Student: The target is a helix-turn-helix domain protein from Bacillota, with this sequence: MRINKLKLEMAMANMSMSYLELSRVSTVTQTTLARLKRGVQNPRTETVGKIAKALEVNVSDIIEGVYEARKEG
The starting design is an 84-residue minibinder: GPEGEDDSPEGIKERNEFLISNLQDIADAAKETSSLEKLEEYRSKVESGKRIFFEENGGEVSEESKEIVAEVKAIVEELIKKAQ

In silico complex, binder last:
Amino acid sequence: MRINKLKLEMAMANMSMSYLELSRVSTVTQTTLARLKRGVQNPRTETVGKIAKALEVNVSDIIEGVYEARKEG
Amino acid sequence: GPEGEDDSPEGIKERNEFLISNLQDIADAAKETSSLEKLEEYRSKVESGKRIFFEENGGEVSEESKEIVAEVKAIVEELIKKAQ
């Protein structure tokens, strides 16, 4: 499952939440979030769920769709 | 470790770069507003970000990271003075 960085950062902006605050609220490690920010992570469903819960959005609001994943490669 | 943070030298460096990147994002956002209320919020986020990082990383905060914290604090404080 892949997180869409733009959608993630938009959800963070709506909550006025930094990546460091997100690590605290979601209990996702700083290392995992660092790698997500760099685009080198393939997060598990549980990790995506923790992030979505912290940002008060649905998982579908922050993940890449099948079409988007094909286009970006 | 397997349930936590990566405590290798590479993991420590990666987390310090993450701190720096987060602080630079705050500085960039602060430069785009003249709202005193938002600038005060950004000042609070610099402090909370520093506290969160230090509490979870202990004494593994690089000198570069310390310099960036000080620099971003100074930037936000200057912007607050201009907005008052």
Where do they meet?

Tutor: The binder's first helix lays F18 against target Y19, L20, L33 and A34, with acidic residues nearby pairing with target R35, K37 and R38. Its second helix runs along target S16, L20, E21 and R24, and its opening loop reaches T29 to T31. All structures and outcomes here are a model's predictions, plausible but never measured. Each mutant is compared with the reference, the best design so far.

Student: Binder S21 hydrogen-bonds to target K37, and binder E41 grazes target S16. Is S21K with E41T an improvement or a regression?

Tutor: A large predicted regression, with no reliable pose. A lysine facing K37 probably repels it, though this pair cannot separate the two substitutions.

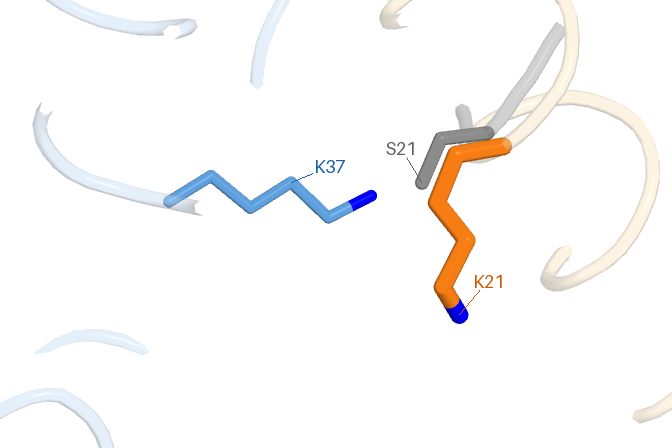
S21K beside target K37, with the old side chain gray, the new one orange and the target blue. Only one of the repeated predictions is pictured each time, with dashes for its possible hydrogen bonds; the text counts only contacts that most of the models share.

Student: Binder F53 rests on target L20, and binder E55 forms a salt bridge with target R24. Do F53A and E55M leave affinity intact?

Tutor: No, predicted affinity drops. Neither new residue keeps a steady contact, so lost hydrophobic cover, lost charge pairing or both may be responsible.

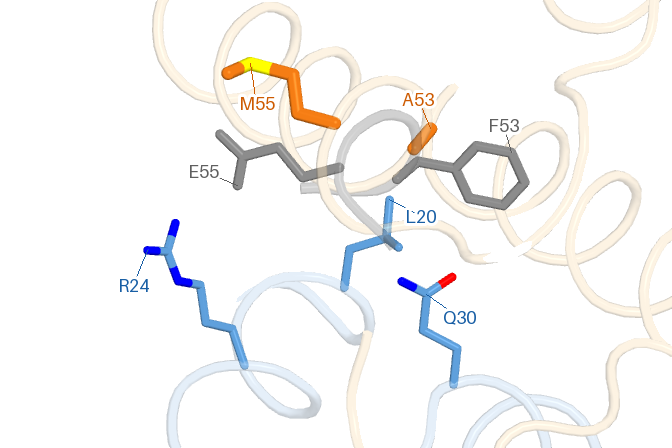
F53A and E55M with target L20, R24 and Q30.

Student: Binder F18 nestles among target Y19, L20, Q30, L33, A34 and K37. Does F18L, with E41A near target S16, sacrifice binding strength?

Tutor: Yes, the model expects a heavy loss. L18 reaches only Y19 and A34, and A41 makes no lasting contact. Leucine probably underfills the ring's pocket, although E41A may contribute.

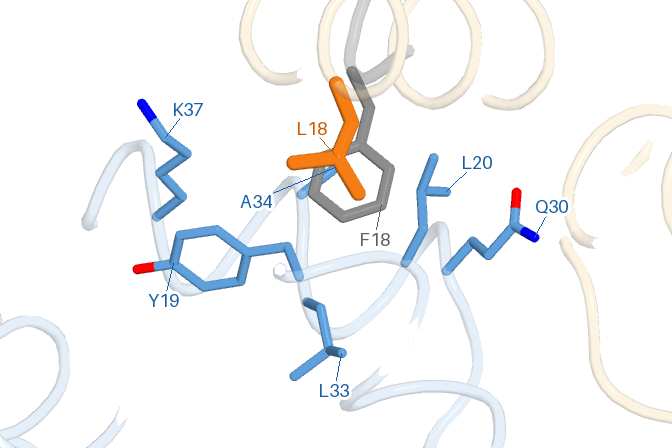
F18L among target Y19, L20, Q30, L33, A34 and K37.

Student: Binder K45 lies against target S16, hydrogen-bonds to its backbone and pairs with target E21. Does K45Q retain less affinity?

Tutor: Yes, far less is predicted, and no dependable pose emerges. Neutral glutamine cannot form the salt bridge, which this design may need.

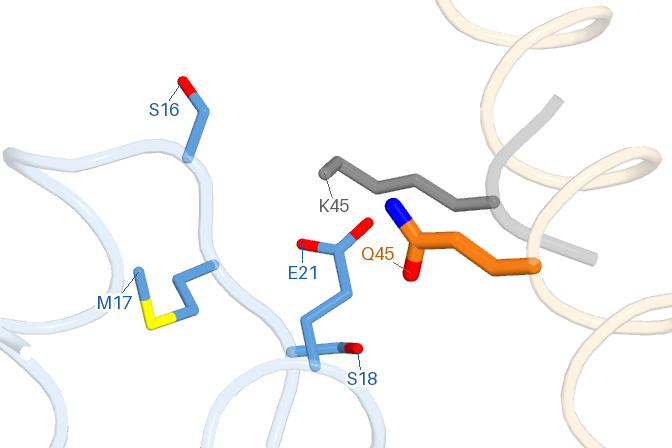
K45Q with target S16, M17, S18 and E21.

Student: Binder E5 contacts target T29 and hydrogen-bonds to Q30 and T31; binder R15 touches Q30 and bonds to T31. How do E5R and R15D affect affinity?

Tutor: Computed affinity falls sharply, and the binder's placement becomes uncertain. Reversing both charges probably disrupts the network around T31, but their shares are unknown.

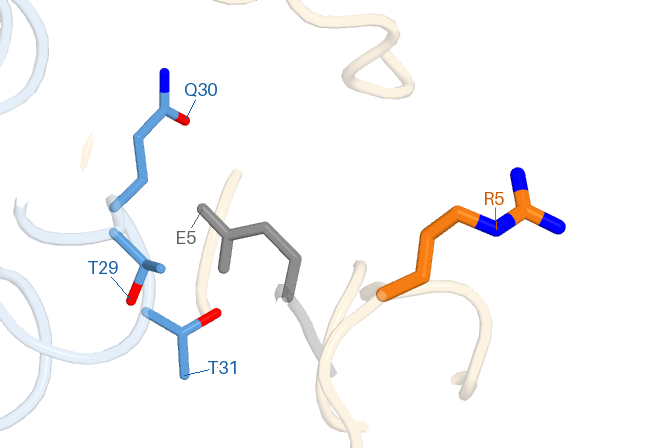
E5R near target T29, Q30 and T31.

Student: Would S21K alone, replacing the serine bonded to target K37, leave binding unaffected?

Tutor: No, predicted binding drops steeply. The binder shifts to another pose, with K21 against target M10. This substitution is damaging by itself, consistent with repulsion from K37.

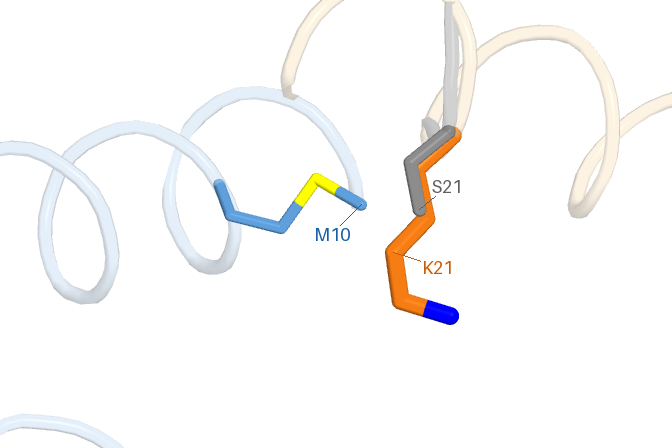
S21K with target M10.

Student: Binder G49, in the second helix, only brushes target L20. Is G49S an improvement or a regression?

Tutor: A predicted improvement, and it becomes the reference. S49 sits against L20 and hydrogen-bonds to target S18, while binder K45 loses its backbone bond and salt bridge. Serine seems to fill a small gap and add an anchor; it also generally suits helices better than glycine.

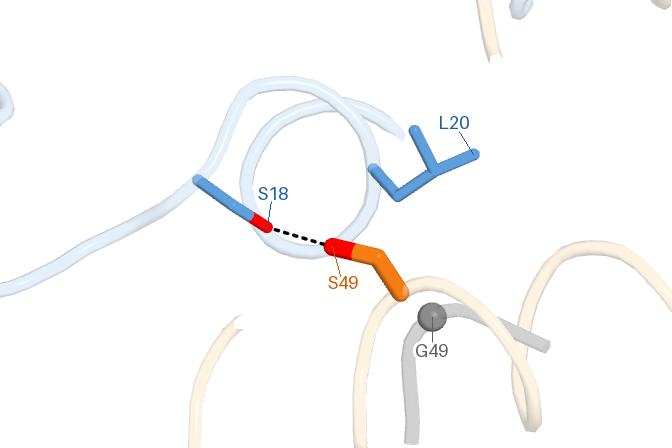
G49S with target S18 and L20.

Student: Binder I52 leans on target L20, E21 and R24. Does I52V, together with F18A in the pocket beside Y19, leave affinity intact?

Tutor: No, modelled affinity plunges, with no credible pose. Both side chains shrink, probably leaving gaps, and neither can be blamed alone.

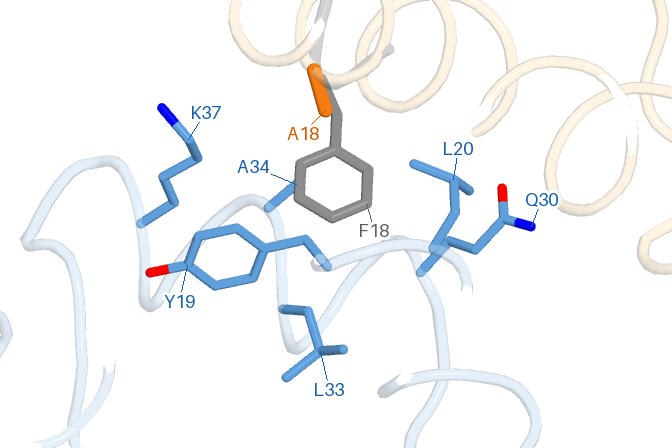
F18A among target Y19, L20, Q30, L33, A34 and K37.

Student: Does I52V sacrifice strength when paired with E55Y, which replaces a partner of target R24?

Tutor: Yes, a great deal in the prediction, and the pose is unresolved. Valine offers L20 less surface and tyrosine offers R24 no charge; either could matter.

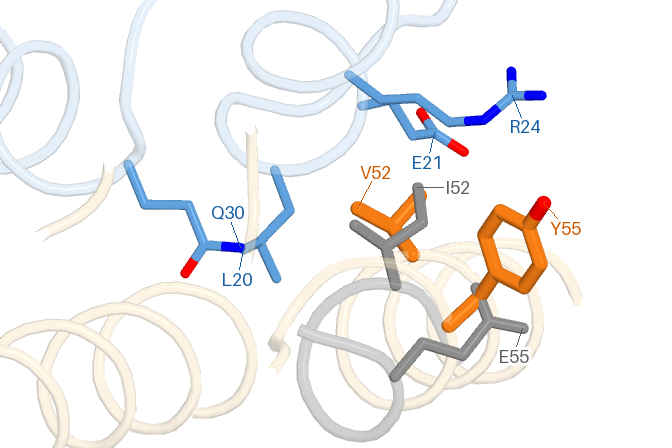
I52V and E55Y with target L20, E21, R24 and Q30.

Student: Binder D25 forms a salt bridge with target K37. Does D25W retain less affinity?

Tutor: Yes, much less is expected, and the model cannot place the binder reliably. Tryptophan removes the charge pair and may crowd this polar spot.

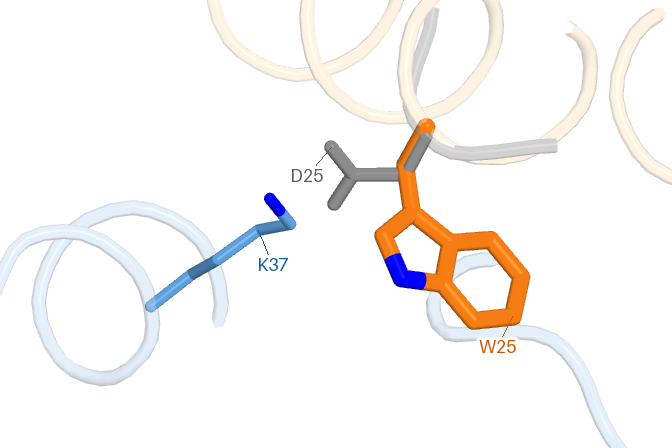
D25W beside target K37.

Student: Binder E14 pairs with target R35 and R38, and binder S21 bonds to K37. What is the effect of E14D with S21D?

Tutor: None discernible on predicted affinity, so the reference stays. D14 keeps both salt bridges but loses the longer side chain's packing, while D21 gains a bridge to K37. Both may be harmless, or their effects may cancel.

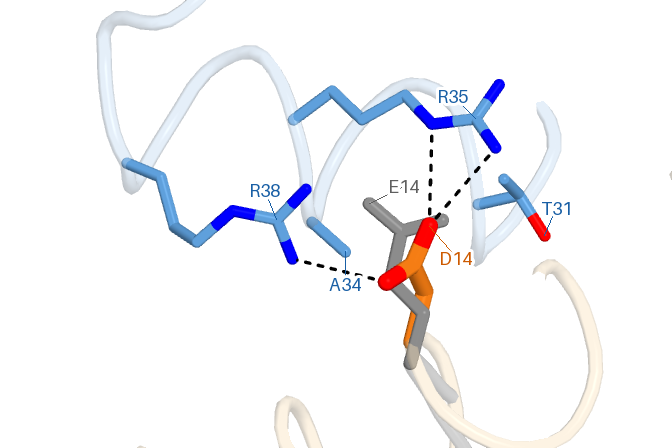
E14D with target T31, A34, R35 and R38.

Student: Binder K45 now just rests on target S16. Would K45T leave binding unaffected?

Tutor: No, computed binding drops markedly. T45 touches target L20 and hydrogen-bonds to E21, but binder S48 and S49 lose their bonds to E21 and S18. The short, branched side chain may unsettle the helix's fit.

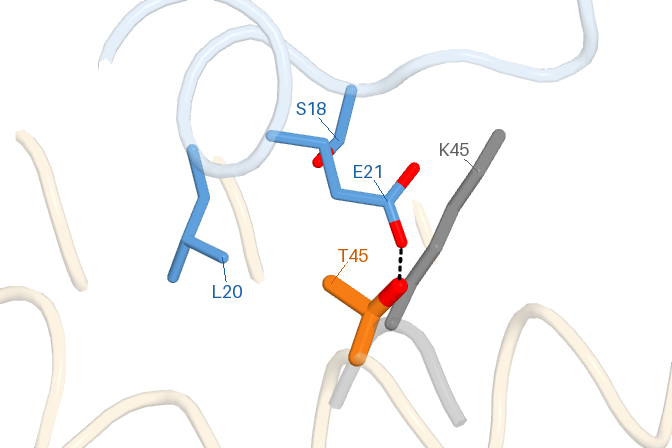
K45T with target S18, L20 and E21.

Student: Binder E56 also pairs with target R24. Is E56Q an improvement or a regression?

Tutor: A large regression in the model. Q56 bonds to target Q30 instead, and binder D6 loses its bridge to R35. Since the shape hardly changes, the charge is probably what matters.

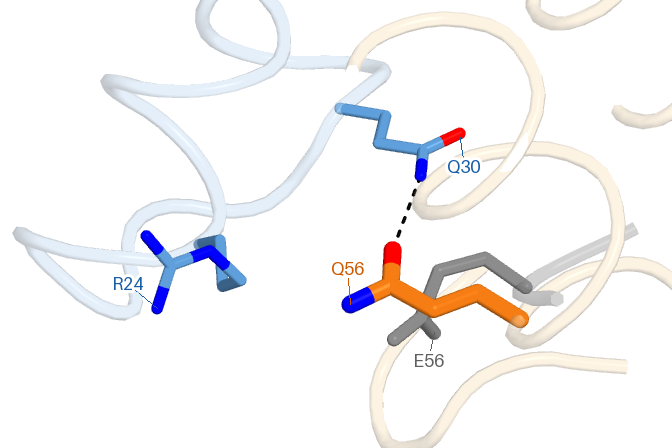
E56Q with target R24 and Q30.

Student: Take binder E5, bonded to target Q30 and T31, and binder K45, against S16. Do E5R and K45Q together leave affinity intact?

Tutor: Predicted affinity actually increases, making this the reference. Q45 bonds to the backbone of S16 and lies against S16 and S18. R5 only skims T29 and T31, but binder E3 gains hydrogen bonds to target T29, T32 and R44. Both substitutions appeared in poorer mutants before, so context matters. With S49 present, K45 has already lost its salt bridge, perhaps making glutamine affordable, and this time R15 is kept. Neither substitution can take sole credit.

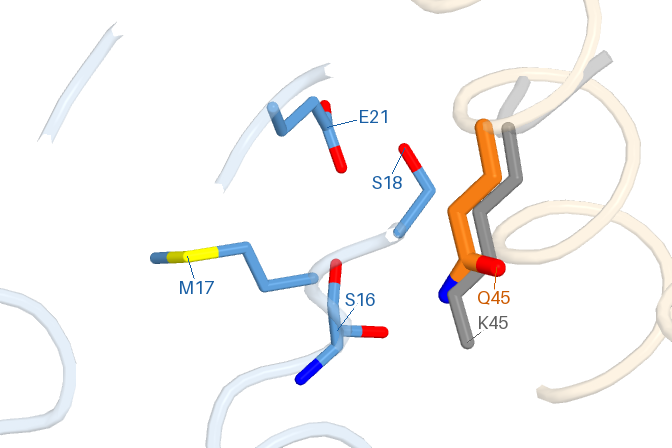
K45Q with target S16, M17, S18 and E21.

Student: Does Q45L, replacing that glutamine bonded to target S16, sacrifice strength?

Tutor: Yes, predicted strength falls greatly, and no trustworthy pose remains. Leucine's side chain cannot hydrogen-bond, which likely suits this serine-lined edge poorly.

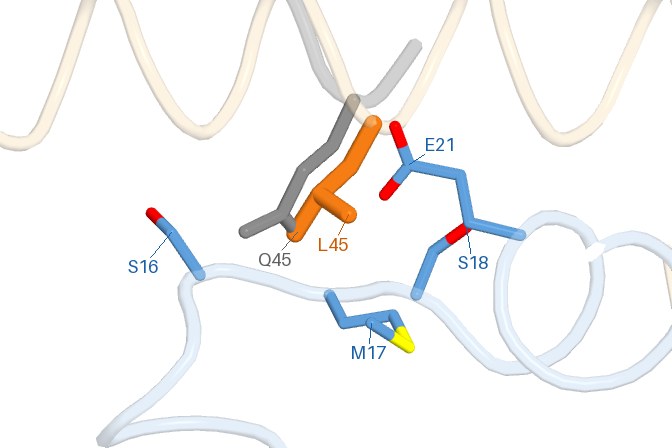
Q45L with target S16, M17, S18 and E21.

Student: Binder P2, in the opening loop, grazes target R35 and Q41. Does P2T retain less affinity?

Tutor: No, about the same is predicted, and the reference stands. T2 bonds to both through its backbone, with no evident benefit.

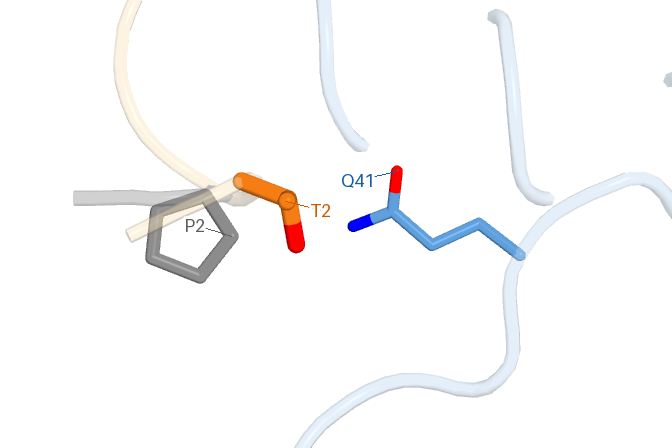
P2T near target Q41.

Student: Binder E3 bonds to target T29, T32 and T47 and forms a salt bridge with R44. What does E3Q do to affinity?

Tutor: Modelled affinity decreases drastically, without a settled pose. Glutamine is similar in size but neutral, suggesting that the charge anchors this loop.

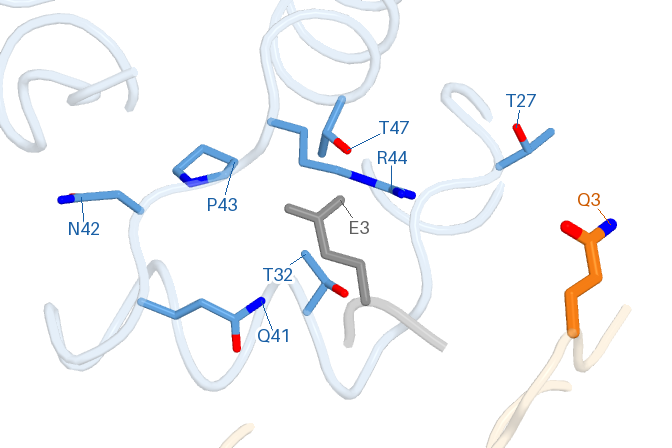
E3Q with target T32, R44, T47 and their neighbors.

Student: Would P2F, at that light contact with target R35 and Q41, leave binding unaffected?

Tutor: Yes, essentially unaffected in the prediction, so the reference is kept. F2 bonds to Q41 through its backbone. Three such different residues perform alike that this side chain probably matters little.

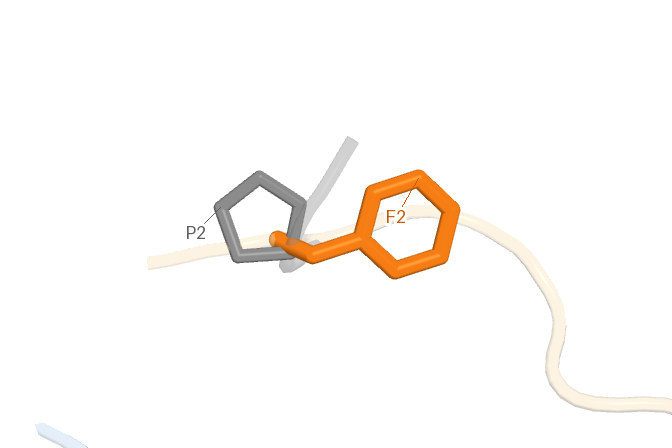
P2F in the binder's opening loop.

Student: Binder Q45 bonds to target S16, while binder I80, in the third helix, has no steady target contact. Is Q45L with I80V an improvement or a regression?

Tutor: A large predicted regression, with an uncertain pose. Q45L alone does likewise, so I80V offers no visible rescue.

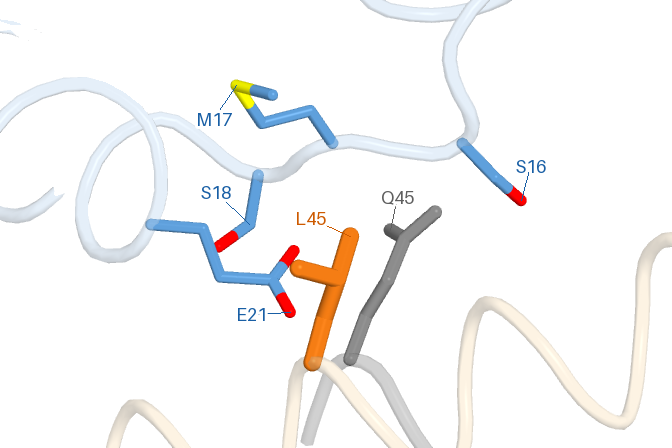
Q45L with target S16, M17, S18 and E21.

Student: Which design is best overall?

Tutor: The one carrying G49S, E5R and K45Q, predicted to bind far better than the start, with a confidently modelled interface: GPEGRDDSPEGIKERNEFLISNLQDIADAAKETSSLEKLEEYRSQVESSKRIFFEENGGEVSEESKEIVAEVKAIVEELIKKAQ

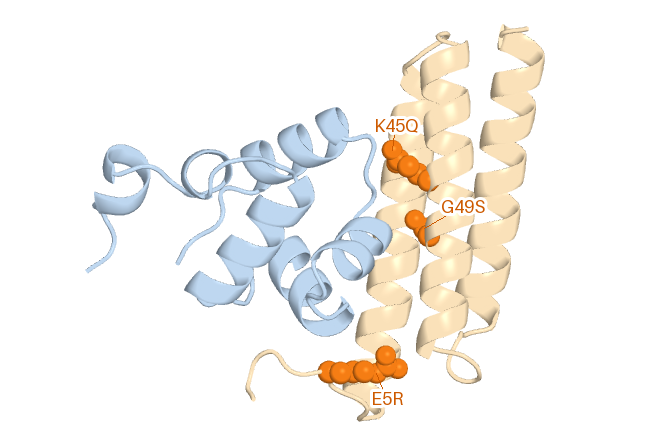
The final complex, with the target pale blue, the binder pale orange and the changed side chains as orange spheres.

Student: What does this target want from a binder?

Tutor: The predictions favor a hydrophobic center, with binder F18 in the pocket by target Y19, L33 and A34, and binder I52 and F53 covering target L20. Mutants that shrink these fare worse, though each also carries another substitution.

Around that center, they favor acids facing the target's positive charges: binder E3 at R44, D25 at K37, E56 and possibly E55 at R24, and glutamate or aspartate at 14 for R35 and R38. Along target S16 and S18, they favor polar side chains: serine at binder 49 and, alongside S49 and R5, glutamine at 45. Binder position 2 looks permissive.

They disfavor lysine at binder 21, tryptophan at 25, threonine or leucine at 45, and neutralizing E3 or E56, even with a similarly shaped amide.